Side-chain edits to a nanobody against a DUF1858 protein

The starting design is a nanobody (VHH) modelled against a bacterial DUF1858 domain-containing protein.

Target sequence: MENSGAVTEAETTTETKPQFTGQTTVGEALRIHPEAGLVLASFHLGGCSHCGINEIETLEQICMGYGVPLDALLASMNALLED

Starting nanobody: EVQLVESGGGLVQPGGSLRLSCAASGRTSSILYMAWYRQAPGKGRELVAGINSLGRTAYADSVKGRFTISRDNAKNTLYLQMNSLRPEDTAVYYCVARAPVPRLEGGYPVGIKSYWGQGTLVTVSS

Structure prediction before any mutation:
């Protein structure tokens, strides 16, 4: 039904799937999709033993702090929702 | 250009064990991480477990403590050890490799491209 992959615009059928945005916190991202931690680690954000990334920081905030383009992270994370 | 071939599925009694394998070939150096998904008849695909190149793992809650994902980097092979199998684990199991989509100008990737295997059927039944 409704979406093959990424969340569609006004729908879903019927249920709206979550999407990752710059305002999504790290903690929320980890709860939205079980692979989110693997994607973050692939950008060297969180998931490493030396990282001080706080789960209350937003994806925008951690991208700014580590010099990672937010659009690249969001595209990669939202691609997971298209499965 | 990544090819994945799963094996190891079959029929097993509840409480039994199986070990799935996924052989990766092609441009495997670009892979960021690999995972196992499963799809029961009439259901959507769901994540079972994933592992990145540094050994960090993720598991679905339904399989924690029963399934173990691992990887042999020398053989480019992903494994899933499935213990204490239950009828609800019956599904086609798919291997997936996730690789970056490169930006034309270079720099950070613009997304993730996924390569999927053909699937291997696991049936847990008396």
């Amino acid at each position: 039904m409704e979406n093959s992959g990424a969340v569609t615009e006004a729908e879903t059928t019927t249920e709206t799937k979550p999407q990752f945005t710059g305002q999504t916190t790290v903690g929320e991202a980890l709860r939205i999709h079980p692979e989110a931690g693997l994607v973050l680690a692939s950008f060297h954000l969180g998931g490493c033993s030396h990282c001080g990334i706080n789960e209350i920081e937003t994806l925008e905030q951690i991208c700014m702090g580590y010099g990672v383009p937010l659009d690249a992270l969001l595209a990669s994370m939202n691609a997971l929702l298209e499965d | 250009e990544v090819q994945l071939v799963e094996s190891g599925g079959g029929l097993v009694q509840p409480g039994g064990s199986l070990r799935l394998s996924c052989a990766a070939s092609g441009r495997t150096s670009s892979i960021l991480y690999m995972a196992w998904y499963r799809q029961a008849p009439g259901k959507g695909r769901e994540l079972v477990a994933g592992i990145n190149s540094l050994g960090r793992t993720a598991y679905a809650d339904s399989v924690k403590g029963r399934f173990t994902i691992s990887r042999d980097n020398a053989k480019n092979t992903l494994y899933l050890q499935m213990n204490s199998l239950r009828p609800e684990d019956t599904a086609v199991y798919y291997c997936v490799a996730r690789a970056p989509v490169p930006r034309l100008e270079g720099g950070y990737p613009v997304g993730i491209k996924s390569y999927w295997g053909q699937g291997t059927l696991v049936t847990v039944s008396s």

The nanobody sits across a largely helical face of the target. Its CDR1 and CDR2 loops cover the target's Leu38, framework Tyr37 hydrogen-bonds to the target's Glu35 and Asp83, and CDR3 stretches from those acids to the target's Phe43 and Pro69. Numbering is sequential along each chain and follows no antibody scheme. All structures and outcomes here are computed predictions, not measurements.

1. With isoleucine in place of Leu32 in CDR1, predicted binding is diminished. The leucine only grazes the target's Ser42, and the variant cannot be placed reliably, so the contacts do not explain the loss.

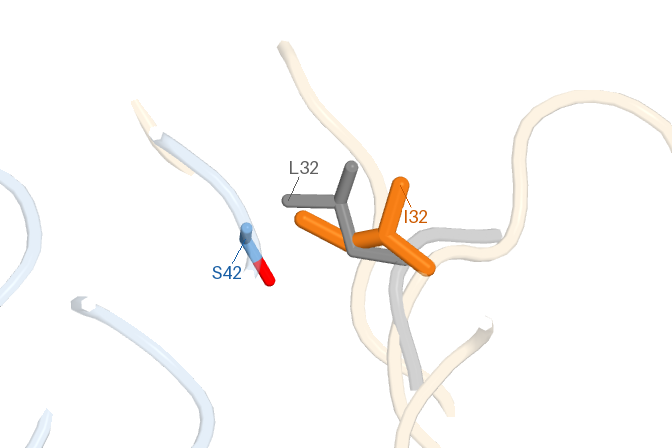
Isoleucine (orange) in place of Leu32 (gray), laid onto the earlier pose, with the target's Ser42 (blue). Only one of the repeated predictions is pictured each time, with dashes for its possible hydrogen bonds; the text goes by what most predictions agree on, which may be fewer bonds.

2. The variant with histidine in place of Tyr108 is expected to bind about equally well. This CDR3 tyrosine rests on the target's Phe43, Val68 and Pro69, whereas histidine makes no lasting contact, suggesting that the packing adds little. Tyrosine stays.

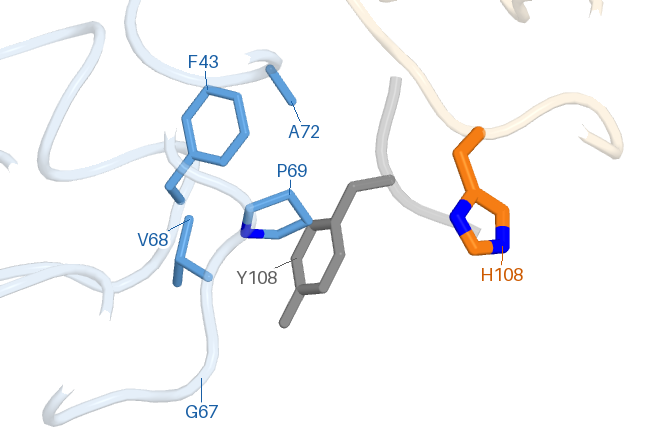
Histidine in place of Tyr108, with the target's Phe43, Val68 and Pro69.

3. Relative to the running best, still the starting design, tyrosine in place of Ile112 weakens the predicted association. This CDR3 isoleucine lies against the target's helical Val39 and Ser76. The variant has no dependable pose, perhaps because the ring is too large to fit there.

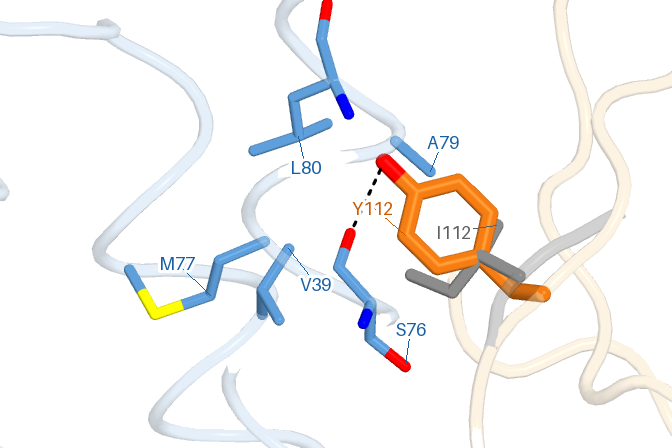
Tyrosine in place of Ile112, with the target's Val39, Ser76, Ala79 and Leu80.

4. With arginine in place of Gly50 in CDR2, modelled binding falls. Glycine just brushes the target's Leu38, and the variant's placement is uncertain. A long, charged side chain may find no room here.

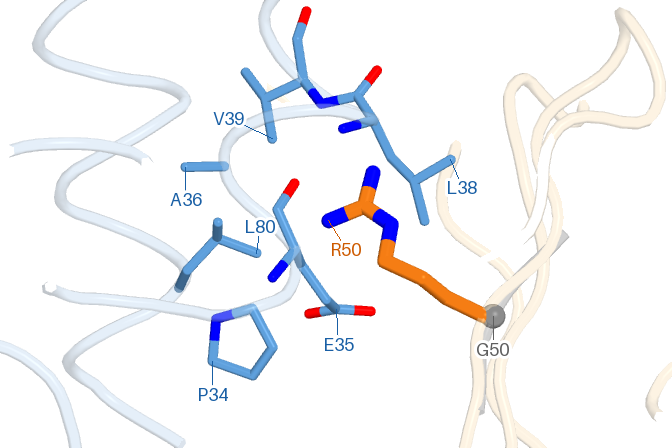
Arginine in place of Gly50, laid onto the earlier pose, with the target's Pro34, Glu35 and Leu38.

5. The variant with threonine in place of Arg56 is predicted to bind better. This CDR2 position keeps its contact with the target's Leu38 and trades Gly47 for Ala41. A short, uncharged side chain with a methyl group plausibly suits that nonpolar stretch of helix. The edit is carried forward.

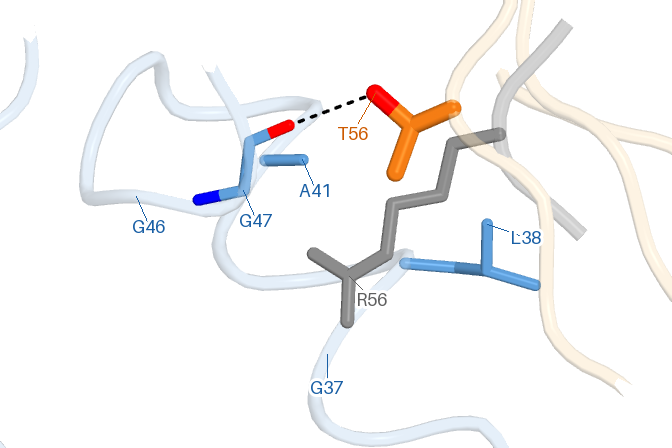
Threonine in place of Arg56, with the target's Leu38, Ala41 and Gly47.

6. Compared with the running best, methionine in place of Arg98 greatly weakens the computed association. This CDR3 arginine forms salt bridges with the target's Glu35 and Asp83 and leans on Leu80. The variant yields no trustworthy pose, probably because neutral methionine cannot pair with the acids.

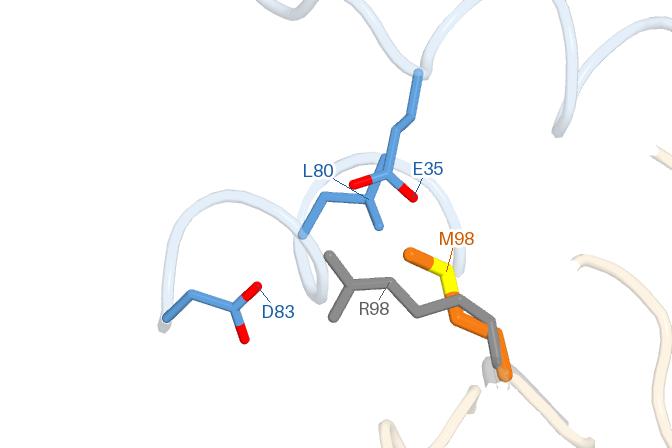
Methionine in place of Arg98, laid onto the earlier pose, with the target's Glu35, Leu80 and Asp83.

7. With glycine in place of Tyr108, predicted binding is roughly preserved. Contact with the target's Phe43, Val68 and Pro69 disappears, and the binder's Pro109 shifts from Phe43 to the target's Asp71. The whole side chain appears dispensable, though the edit is not kept.

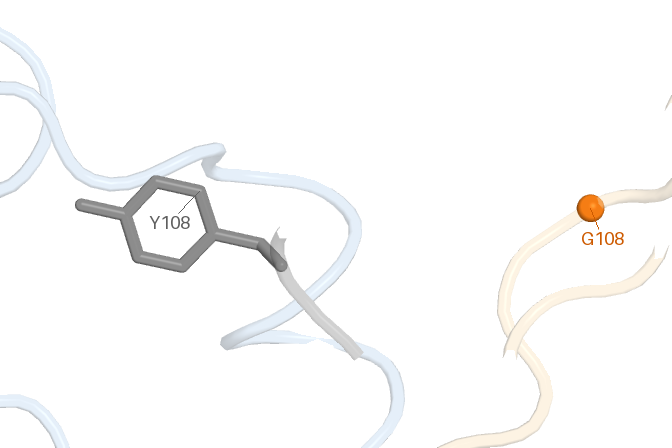
Glycine in place of Tyr108, with the old binder laid onto the new pose.

8. The variant with isoleucine in place of Tyr33 is expected to bind better. This CDR1 position gives up a hydrogen bond and packing with the target's Glu35 but stays on Leu38 and Val39. Elsewhere in the binder, Asn52 gains a hydrogen bond to the Leu38 backbone, Arg98 packs against Glu35 and Trp116 against Asp83, while Pro109 leaves Phe43. A smaller aliphatic group may let its neighbours settle closer. This becomes the running best.

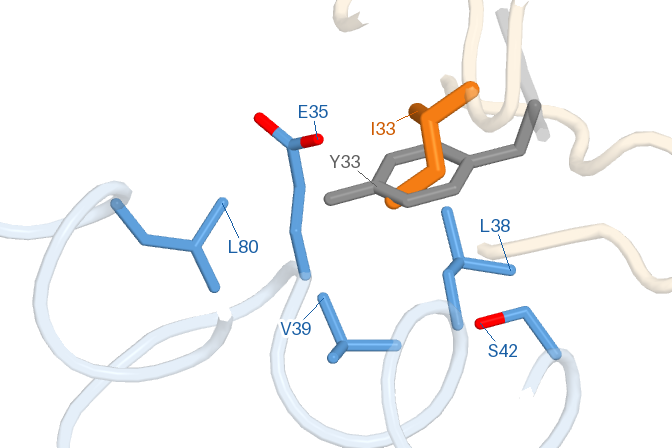
Isoleucine in place of Tyr33, with the target's Glu35, Leu38 and Val39.

9. Relative to the running best, leucine in place of Ile112 strengthens the modelled association. The isoleucine by now touches the target's Ser76, Ala79 and Leu80. Leucine keeps only Ser76 and Ala79, and the binder's Tyr108 leaves Val68. The contacts do not account for the gain, though leucine's branching may fit the helix more comfortably. The edit is kept.

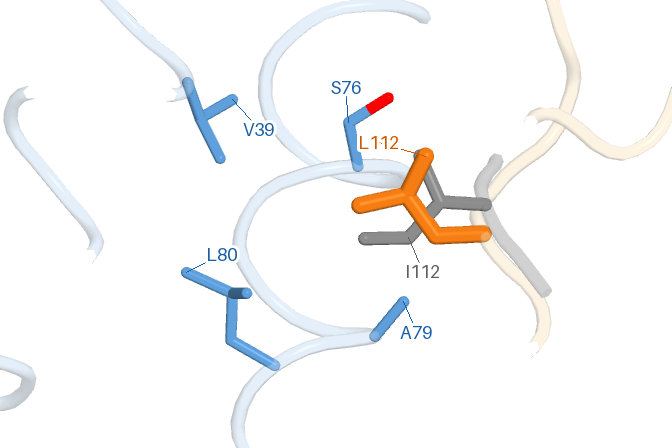
Leucine in place of Ile112, with the target's Ser76, Ala79 and Leu80.

10. With aspartate in place of Leu104, computed binding is about unchanged. Neither residue at this CDR3 position touches the target consistently, which may be why the new charge matters little. Leucine stays.

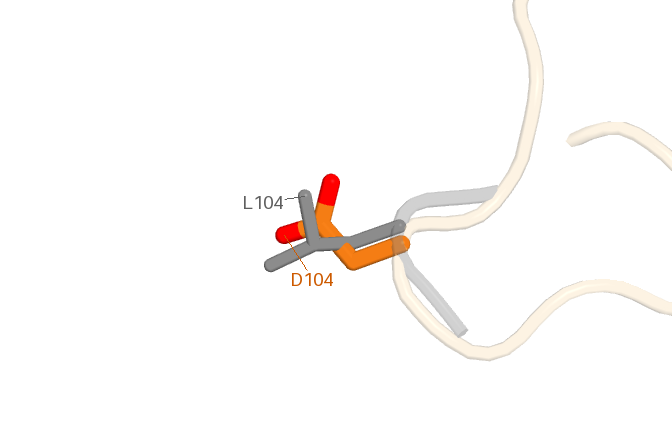
Aspartate in place of Leu104, with no target residue close enough to draw.

11. The variant with glycine in place of Pro102 is predicted to bind better. Neither residue holds a contact with the target, so the effect is presumably indirect, with a more flexible CDR3 reseating itself. The binder's Asn52 gains a hydrogen bond to the target's Ser42, Pro109 regains Phe43, and Tyr108 trades Ala72 for Val68, while Leu112 loses Ala79. The edit is carried forward.

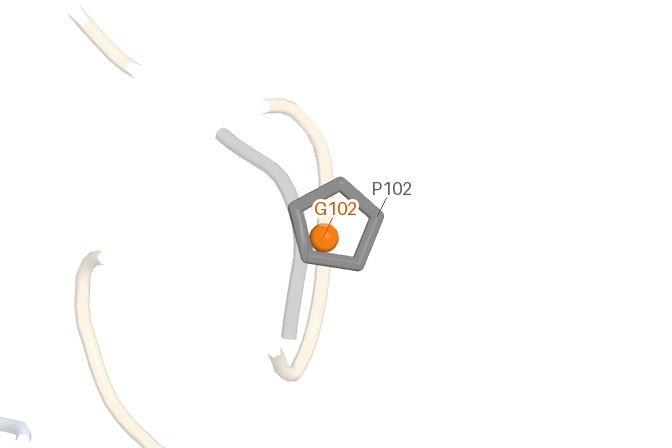
Glycine in place of Pro102, with no target residue near enough to show.

12. Against the running best, valine in place of Ile33 leaves the predicted association about the same. Valine retains the target's Leu38 but loses Val39, and the binder's Leu47 slips off Glu35. Covering Leu38 seems to be enough here. Isoleucine stays.

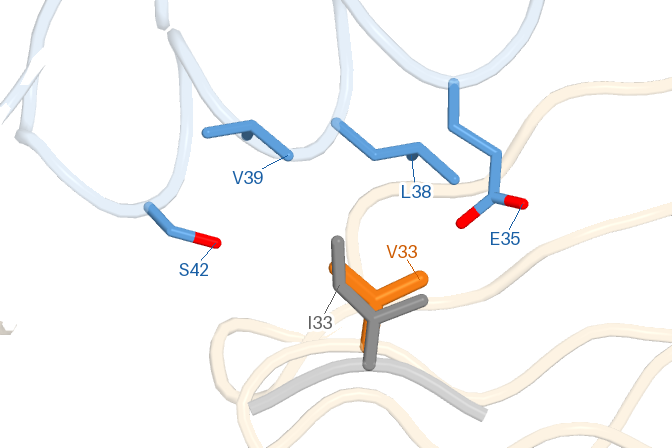
Valine in place of Ile33, with the target's Glu35, Leu38 and Val39.

13. With methionine in place of Gly50, modelled binding is sharply diminished. Methionine presses against the target's Pro34, Glu35 and Leu38, and some packing appears elsewhere. However, the binder's Ile33 loses Val39, Leu47 loses Glu35, and Asn52 exchanges its hydrogen bond to the Leu38 backbone for simple packing. As with arginine, bulk here probably crowds the interface.

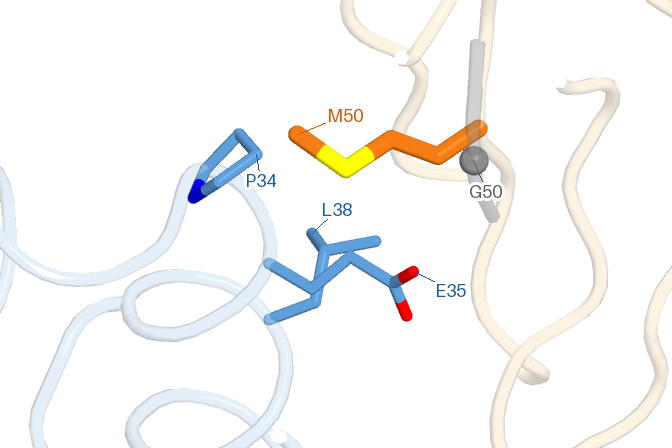
Methionine in place of Gly50, with the target's Pro34, Glu35 and Leu38.

14. The variant with leucine in place of Tyr108 is expected to bind about equally well. Leucine reaches only the target's Phe43. The binder's Pro109 loses a backbone hydrogen bond to Ser76, perhaps offset as its Leu104 meets Pro69 and its Leu112 meets Ala79 and Leu80. The running best is unchanged.

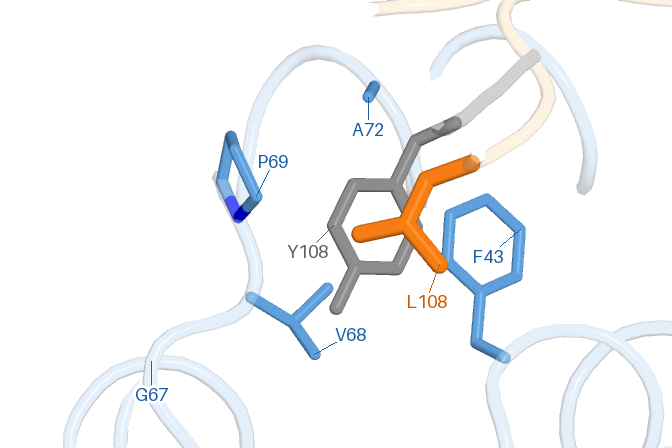
Leucine in place of Tyr108, with the target's Phe43, Val68 and Pro69.

15. Relative to the running best, lysine in place of Gly111 in CDR3 weakens the computed association. Lysine makes a salt bridge with the target's Glu82, but the backbones at binder positions 109 and 111 lose their hydrogen bonds to the target's Ser76. The new charge pair apparently does not repay that loss.

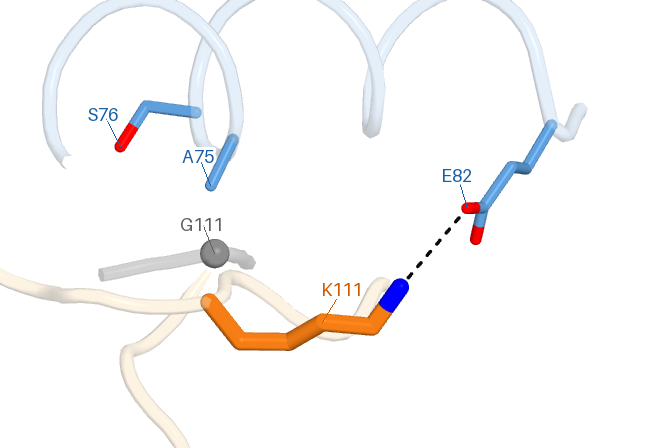
Lysine in place of Gly111, with the target's Ala75, Ser76 and Glu82.

16. With asparagine in place of Gly111, predicted binding is diminished. Asparagine only skims the target's Ala75 and Ser76, and this position's backbone hydrogen bond is lost again. Glycine likely lets the loop approach the helix in a way that larger residues do not.

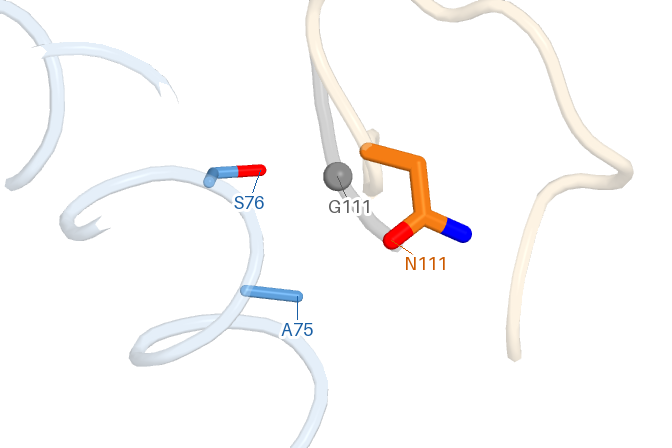
Asparagine in place of Gly111, with the target's Ala75 and Ser76.

The best design overall comes from trial 11 and is predicted to bind far better than the start, with a confidently modelled interface. It carries isoleucine in place of Tyr33, threonine in place of Arg56, glycine in place of Pro102 and leucine in place of Ile112.

Final nanobody: EVQLVESGGGLVQPGGSLRLSCAASGRTSSILIMAWYRQAPGKGRELVAGINSLGTTAYADSVKGRFTISRDNAKNTLYLQMNSLRPEDTAVYYCVARAPVGRLEGGYPVGLKSYWGQGTLVTVSS

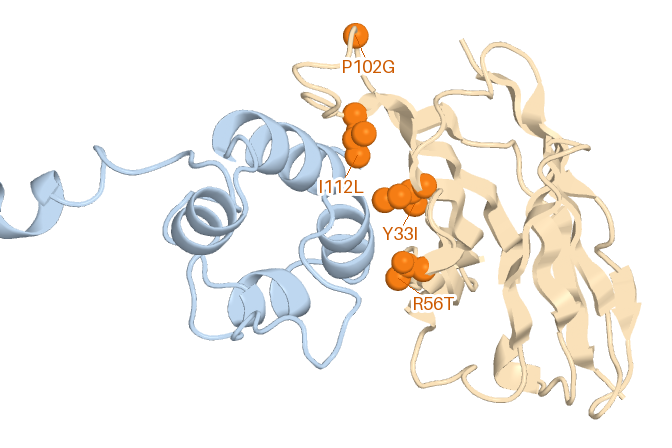
The final complex, with the target pale blue, the binder pale orange and the side chains that differ from the start as orange spheres.

The predictions favor a binder that meets the target's Glu35 and Asp83 with a positive charge, supplied by Arg98, and surrounds the target's Leu38 with compact side chains: isoleucine or valine at position 33 and threonine at 56. The binder's Tyr37 and Asn52 add hydrogen bonds, though no trial tests them. Beside the target's Ser76, the predictions favor leucine at 112 and glycine at 111, whose backbone bonds to that serine. Glycine at 102 appears to help indirectly, while positions 104 and 108 tolerate the changes tried.

The edits to avoid are removing the charge at 98, adding bulk at Gly50 or Gly111, and placing tyrosine at 112 or isoleucine at 32. In these models, a new contact is a poor bargain when it disturbs the close fit around either of those glycines.